Biochemist: What is the starting design, and how does it sit?

Structural biologist: It is an 87-residue minibinder against a HypC/HybG/HupF family hydrogenase formation chaperone from an Armatimonadota bacterium. Every structure and every change in binding here is computed, not measured.

Biochemist: The target sequence is: MCLAVPMRVVKIEGVEAEVEQSGTKLRARIDLIDDVHEGDYVLVHAGFVIQKVDQREAVETLQLLEALGLEPTDLIPSVTNPSTTAHQFNGSRDADAMDN

The starting binder is: QSKIEIIRSIFEDYKQFTLEIFKNLSPELRRKLIRYLRRTMRNILRRFRRRRRRKGKKDDDDDDEIIADNMEKDINEFFDKMEKAAA

A model of the two together, with the target as the first chain:
Amino acid sequence: MCLAVPMRVVKIEGVEAEVEQSGTKLRARIDLIDDVHEGDYVLVHAGFVIQKVDQREAVETLQLLEALGLEPTDLIPSVTNPSTTAHQFNGSRDADAMDN
Amino acid sequence: QSKIEIIRSIFEDYKQFTLEIFKNLSPELRRKLIRYLRRTMRNILRRFRRRRRRKGKKDDDDDDEIIADNMEKDINEFFDKMEKAAA
Repeated sequence: MCLAVPMRVVKIEGVEAEVEQSGTKLRARIDLIDDVHEGDYVLVHAGFVIQKVDQREAVETLQLLEALGLEPTDLIPSVTNPSTTAHQFNGSRDADAMDN
Repeated sequence: QSKIEIIRSIFEDYKQFTLEIFKNLSPELRRKLIRYLRRTMRNILRRFRRRRRRKGKKDDDDDDEIIADNMEKDINEFFDKMEKAAA
């Protein structure tokens, strides 16, 4: 079950960015779309930034997630660092996400 | 994996998610979900096309523009069907 999660870009490092939601951080690729900058609000899906959104759109997304019974923290990996998904998305077993 | 293939994968994920959860949603939530996902996919495709044009890549190289056009049609067809079913 997977919807994109609104997150804020805190730091850009090449083709990746550190993004956060409610204090939880993860890394996401930013090379799918153009013009991603620090401070932007973005939607993240499967480790990719897929869209830039303004604050109103981010709130709208969060409200939809809540209405569907989904919590943003359940869609964001809980680990501090290495894996981008805790349970369901360890799931491609790490490095082979592209093969499926 | 090309960027257009990644975008298609996102659309397939959203289709599958929509189909899995749809029956459990009120008509109001069905319509909100459909509107949200359609808008999201349209925005992704619009940015993809805009970036290609600004880069001046010859064009379409390839089938990317054709693939994007077909994908936009598929997106609209799927979400139009779901919207009728949301009634």

Structural biologist: Binder helix 1 lies against the target's L32, F48, H45 and N-terminal residues. Helix 2 runs from the target helix bearing T61 and L64, past the strand residue I50, to the acidic loop at D34 and D35. This design is the first incumbent, the best so far, against which a mutant is judged.

Biochemist: First comes Y36V in helix 2. The tyrosine hydrogen-bonds to target T61 and rests against T61 and L64.

Structural biologist: It is expected to reduce affinity sharply. Valine keeps L64, which binder K32 now also meets, but loses T61. It is probably too short to replace the ring.

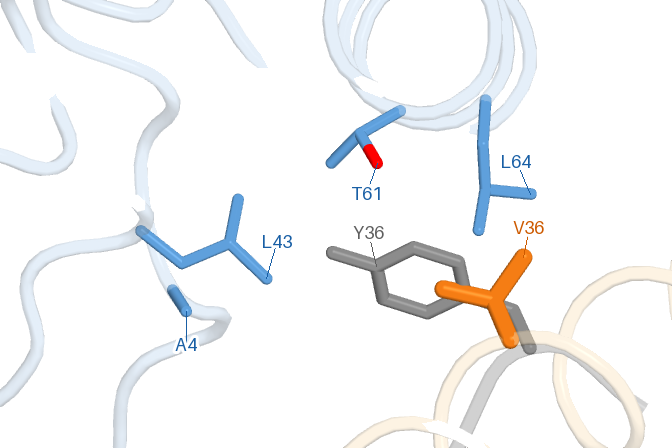
Y36V near target T61 and L64, with the old side chain gray, the new one orange and target residues blue. Throughout, dashed lines are the polar contacts of just the one model drawn; the text counts only contacts that most of the models share.

Biochemist: What about I6L, where helix 1 meets target L32 and F48?

Structural biologist: That ranks far worse. Leucine keeps both partners, but binder Y14 loses target L3 and binder Y36 loses its hydrogen bond to T61. The different branching may shift how the binder sits.

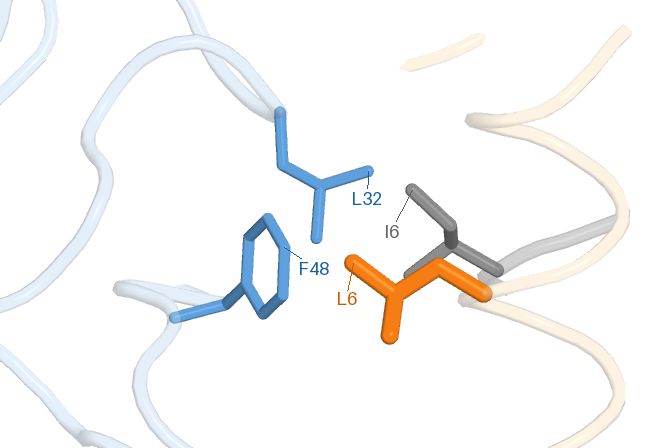
I6L with target L32 and F48.

Biochemist: R51V replaces a helix 2 arginine lying against target D34.

Structural biologist: It is predicted to be tolerated, without gain, so the incumbent stays. Valine still touches D34, suggesting that the charge matters little here.

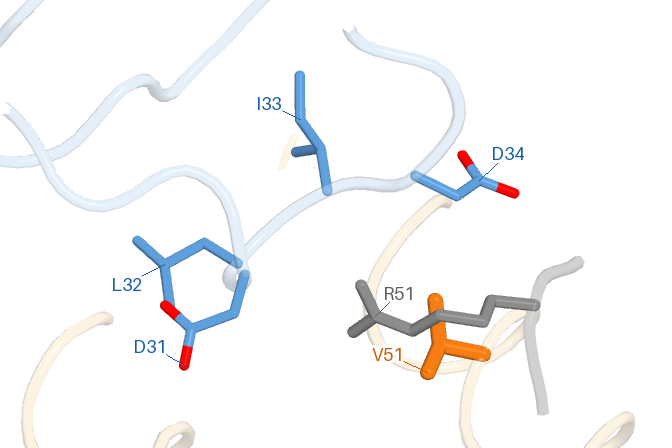
R51V beside target residues D31 to D34.

Biochemist: And K32M? This helix 2 lysine only grazes target L64.

Structural biologist: The change is expected to hurt. Methionine makes fuller contact with L64, so the contacts do not explain the loss.

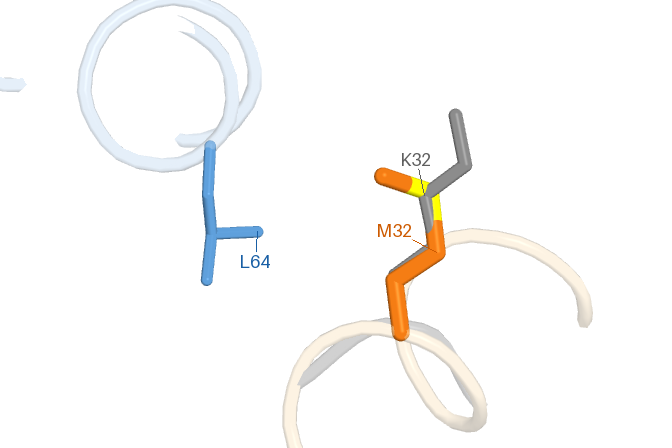
K32M next to target L64.

Biochemist: In helix 1, I10L alters a residue resting on target H45.

Structural biologist: That mutant is less likely to bind, by the model. Leucine adds target I50 and a backbone hydrogen bond with H45. Binder S9 also bonds to H45 and binder I44 engages target Q51, but binder D13 loses its bond to H45. The rearrangement around the histidine may cost more than it brings.

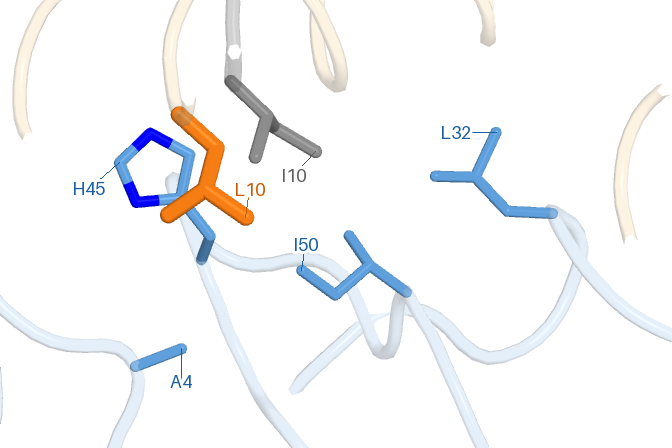
I10L among target A4, L32, H45 and I50.

Biochemist: Further along helix 1, F17 covers target M1, L3 and L70. What does F17L do?

Structural biologist: It is predicted to be severely damaging. Leucine holds only L3, and binder R39 loses its salt bridge to target E60. This hydrophobic patch seems to need a broader side chain.

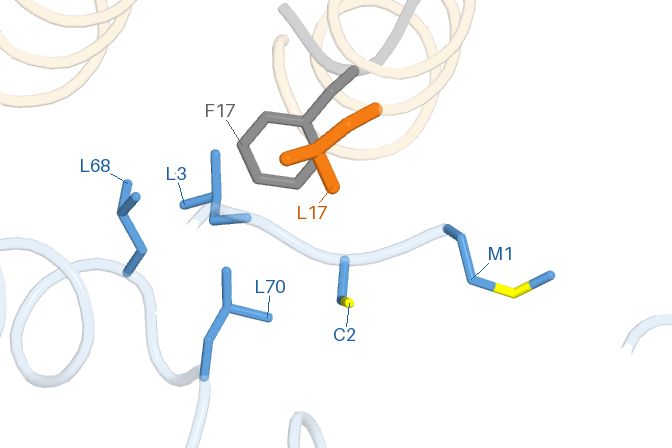
F17L with target M1, L3 and L70.

Biochemist: Y14Q swaps the helix 1 ring that lies against target L3 and H45.

Structural biologist: It ranks worse. Glutamine gives up both and only brushes target C2, probably because a flexible polar chain cannot supply the ring's flat surface.

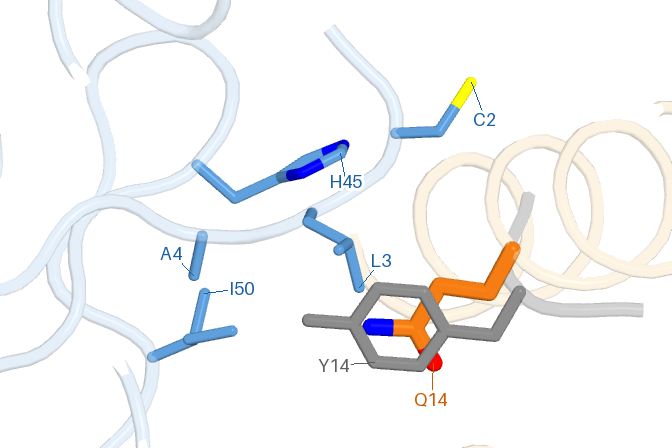
Y14Q near target C2, L3 and H45.

Biochemist: R54 in helix 2 forms salt bridges with target D34 and D35. How does R54V fare?

Structural biologist: Predicted binding is essentially unchanged, and the incumbent stands. Valine has no lasting target contact, and binder Y14 loses L3. Those salt bridges may be worth little because water competes for the charges.

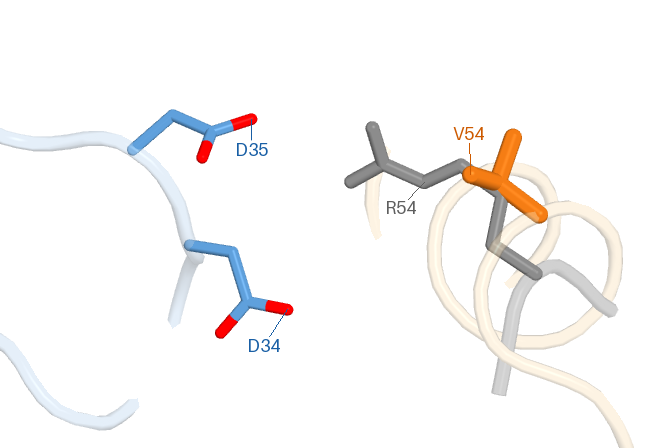
R54V opposite target D34 and D35.

Biochemist: R51N returns to the arginine against target D34.

Structural biologist: It ranks level with the incumbent and is not kept. Asparagine touches D34 as valine does, so the position appears indifferent to polarity.

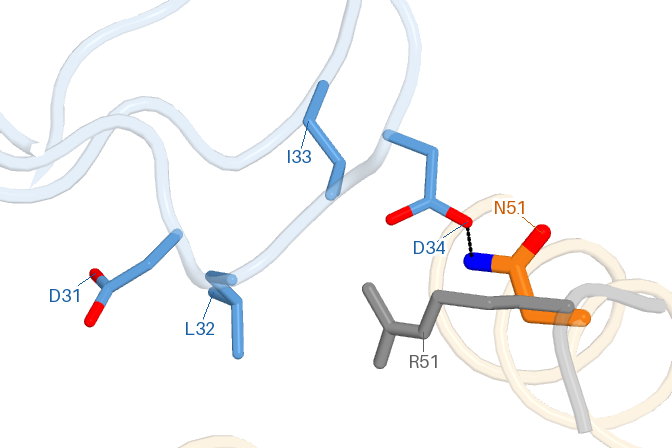
R51N beside target residues D31 to D34.

Biochemist: Binder L33, in helix 2, has only glancing contact with target L64 and L68. What happens with L33Q?

Structural biologist: The mutant is far less likely to bind, by the model, and no reliable bound arrangement emerges. I can only infer that the leucine supports the binder's hydrophobic core or the interface in a way an amide cannot.

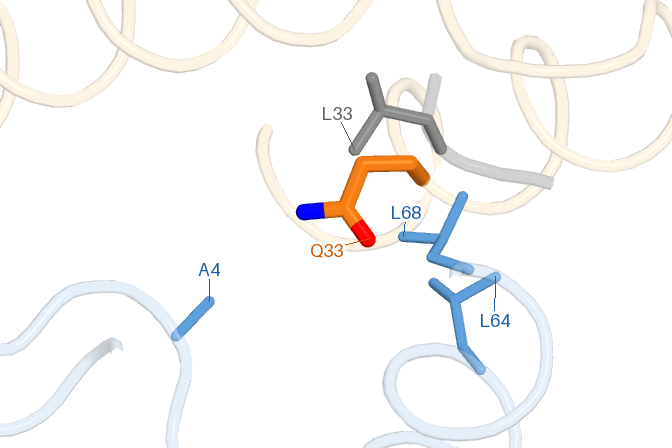
L33Q with target A4, L64 and L68.

Biochemist: I21L changes a helix 1 residue that just skims target L68.

Structural biologist: Expect it to reduce affinity. Leucine skims L68 too, but binder Y14 loses target L3. That may signal a shifted helix, though R54V loses the same contact without penalty.

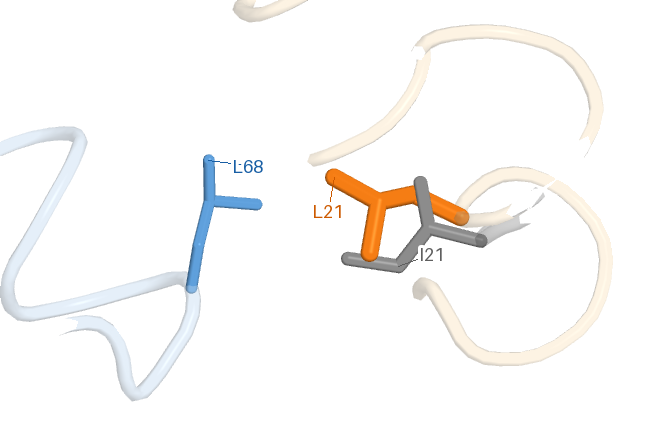
I21L next to target L68.

Biochemist: How about F17W, at the phenylalanine over target M1, L3 and L70?

Structural biologist: It is expected to hurt. Tryptophan keeps L3 but trades M1 and L70 for C2 and L68. Binder Y14 bonds to the target's A4 backbone and binder Y36 reaches L3, while binder D13 lies less closely against H45. With the leucine result, this suggests that phenylalanine is the better-fitting size.

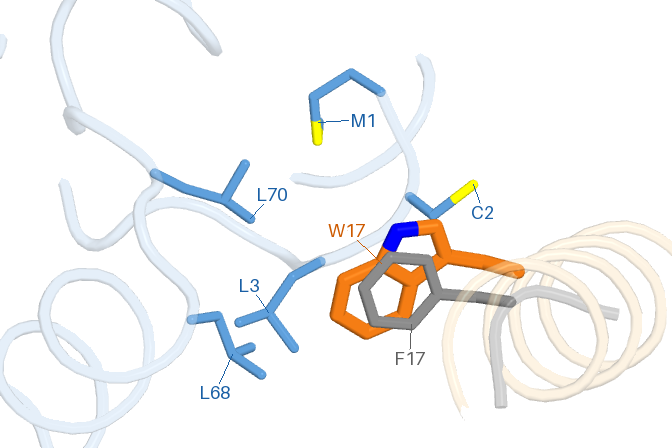
F17W among target M1, C2, L3, L68 and L70.

Biochemist: L33N puts asparagine at the binder leucine that grazes target L64 and L68.

Structural biologist: That ranks far worse, again without a trustworthy placement on the target. Both amides point to a need for hydrophobicity here, however light the direct contact.

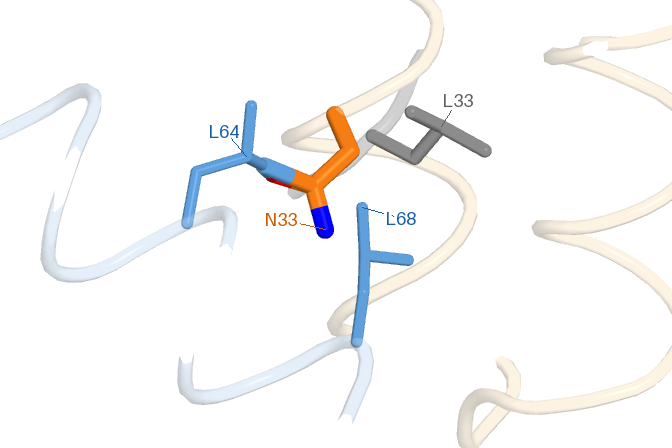
L33N with target L64 and L68.

Biochemist: Y36H revisits the tyrosine that touches target T61 and L64 and hydrogen-bonds to T61.

Structural biologist: It is predicted to be advantageous and becomes the incumbent. Histidine touches both residues without the hydrogen bond, while binder Y14 gains target C2 and binder L33 gains target L3. A smaller ring may let the helices settle closer. Valine's likely problem, then, is lost contact with T61 more than the lost bond.

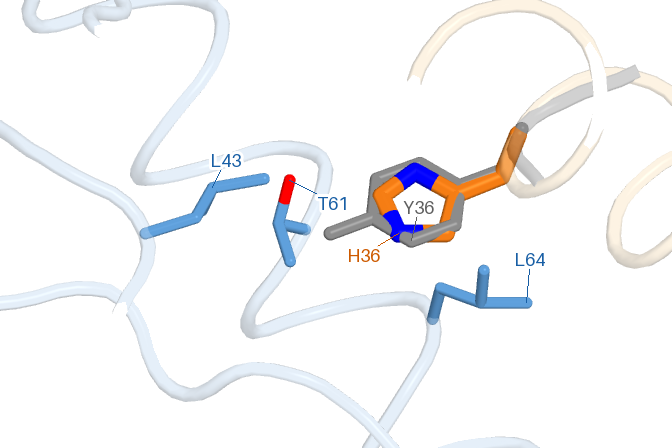
Y36H near target L43, T61 and L64, with the old binder laid onto the new pose.

Biochemist: With H36 in place, binder Y14 touches target C2, L3 and H45. What does Y14F do?

Structural biologist: The change is predicted to be neutral, so tyrosine stays. Phenylalanine keeps L3 and H45 and exchanges C2 for I50, while binder F17 gains contact with target L70. Set beside glutamine, this implies that the ring matters more than its hydroxyl.

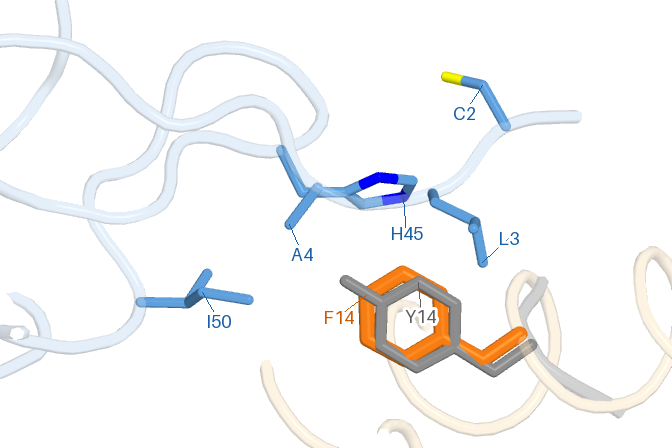
Y14F among target C2, L3, H45 and I50.

Biochemist: I6A shortens the helix 1 isoleucine against target L32 and F48.

Structural biologist: A large loss of affinity is expected. Alanine scarcely reaches F48, and both it and binder I7 lose target L32. Since leucine also fares badly, this spot seems to require isoleucine's shape as well as its bulk.

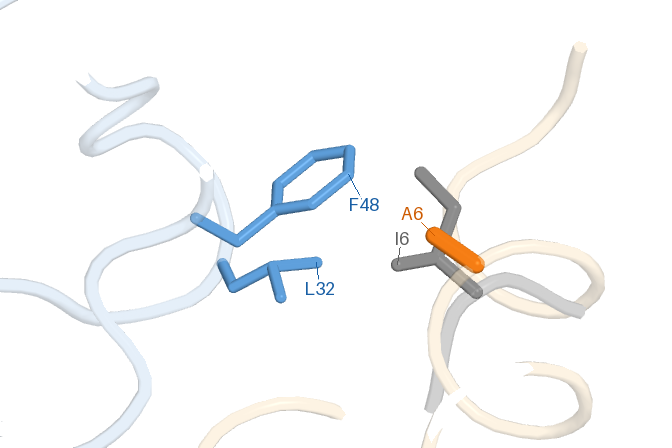
I6A with target L32 and F48.

Biochemist: In helix 2, I44 rests against target I50. What about I44T?

Structural biologist: It is expected to enhance affinity and joins H36 in the incumbent. Threonine keeps the contact and hydrogen-bonds to the I50 backbone. Binder I10 also reaches I50, though binder I7 loses target L32. Binder K3 gains a salt bridge to target D31 while nearing the like-charged R29. The likely benefit is a hydroxyl that satisfies the strand's backbone while the branched shape is preserved.

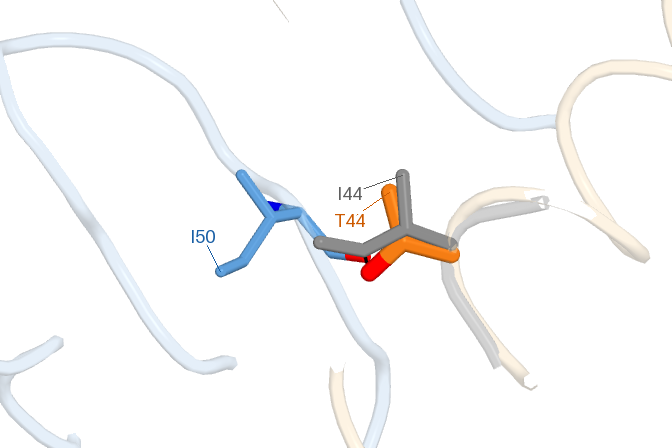
I44T at target I50, with the old binder laid onto the new pose.

Biochemist: D74E lengthens an acidic residue in helix 3 that has no persistent target contact.

Structural biologist: The model sees no real difference, and the change is not kept. Glutamate also stays clear of the target and preserves the charge.

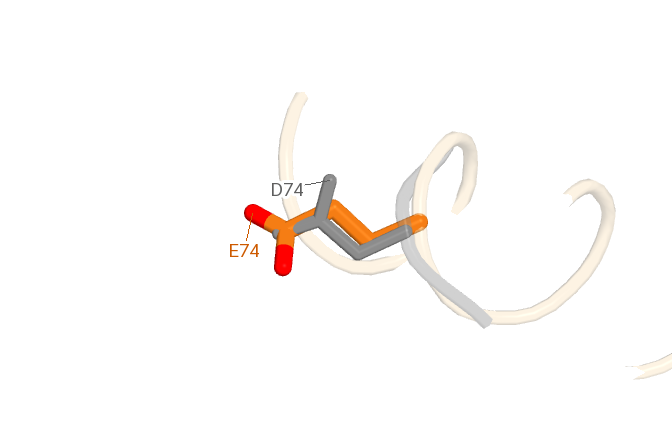
D74E, with no target residue close enough to be drawn.

Biochemist: Which design comes out best overall?

Structural biologist: Y36H+I44T, which ranks far better than the start and has a confidently predicted interface.

Its sequence is: QSKIEIIRSIFEDYKQFTLEIFKNLSPELRRKLIRHLRRTMRNTLRRFRRRRRRKGKKDDDDDDEIIADNMEKDINEFFDKMEKAAA

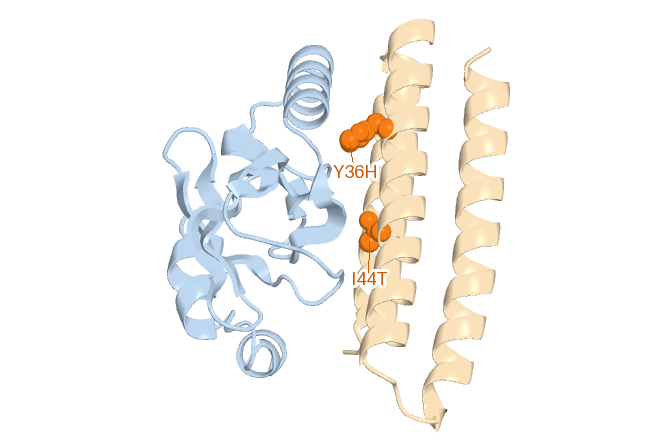
The whole final complex, with the target pale blue, the binder pale orange and the changed side chains as orange spheres.

Biochemist: So what does this target want from a binder?

Structural biologist: The predictions favor closely fitted hydrophobic side chains along helix 1: isoleucine at 6 against target L32 and F48, isoleucine at 10 against H45 and I50, an aromatic ring at 14 over L3 and H45, and phenylalanine at 17 by L3 and L70. In helix 2, they favor leucine at 33, a compact histidine ring at 36 against target T61 and L64, and threonine at 44 to bond with the I50 backbone. Binder positions 51 and 54, facing the acidic loop, appear permissive, at least when changed singly.

They argue against amides at binder positions 14 and 33, shrinking 6, resizing 17, valine at 36 and methionine at 32. Even leucine for isoleucine is predicted to hurt at 6, 10 and 21. Fit appears to matter more than added contacts, since several mutants gain partners and still rank worse.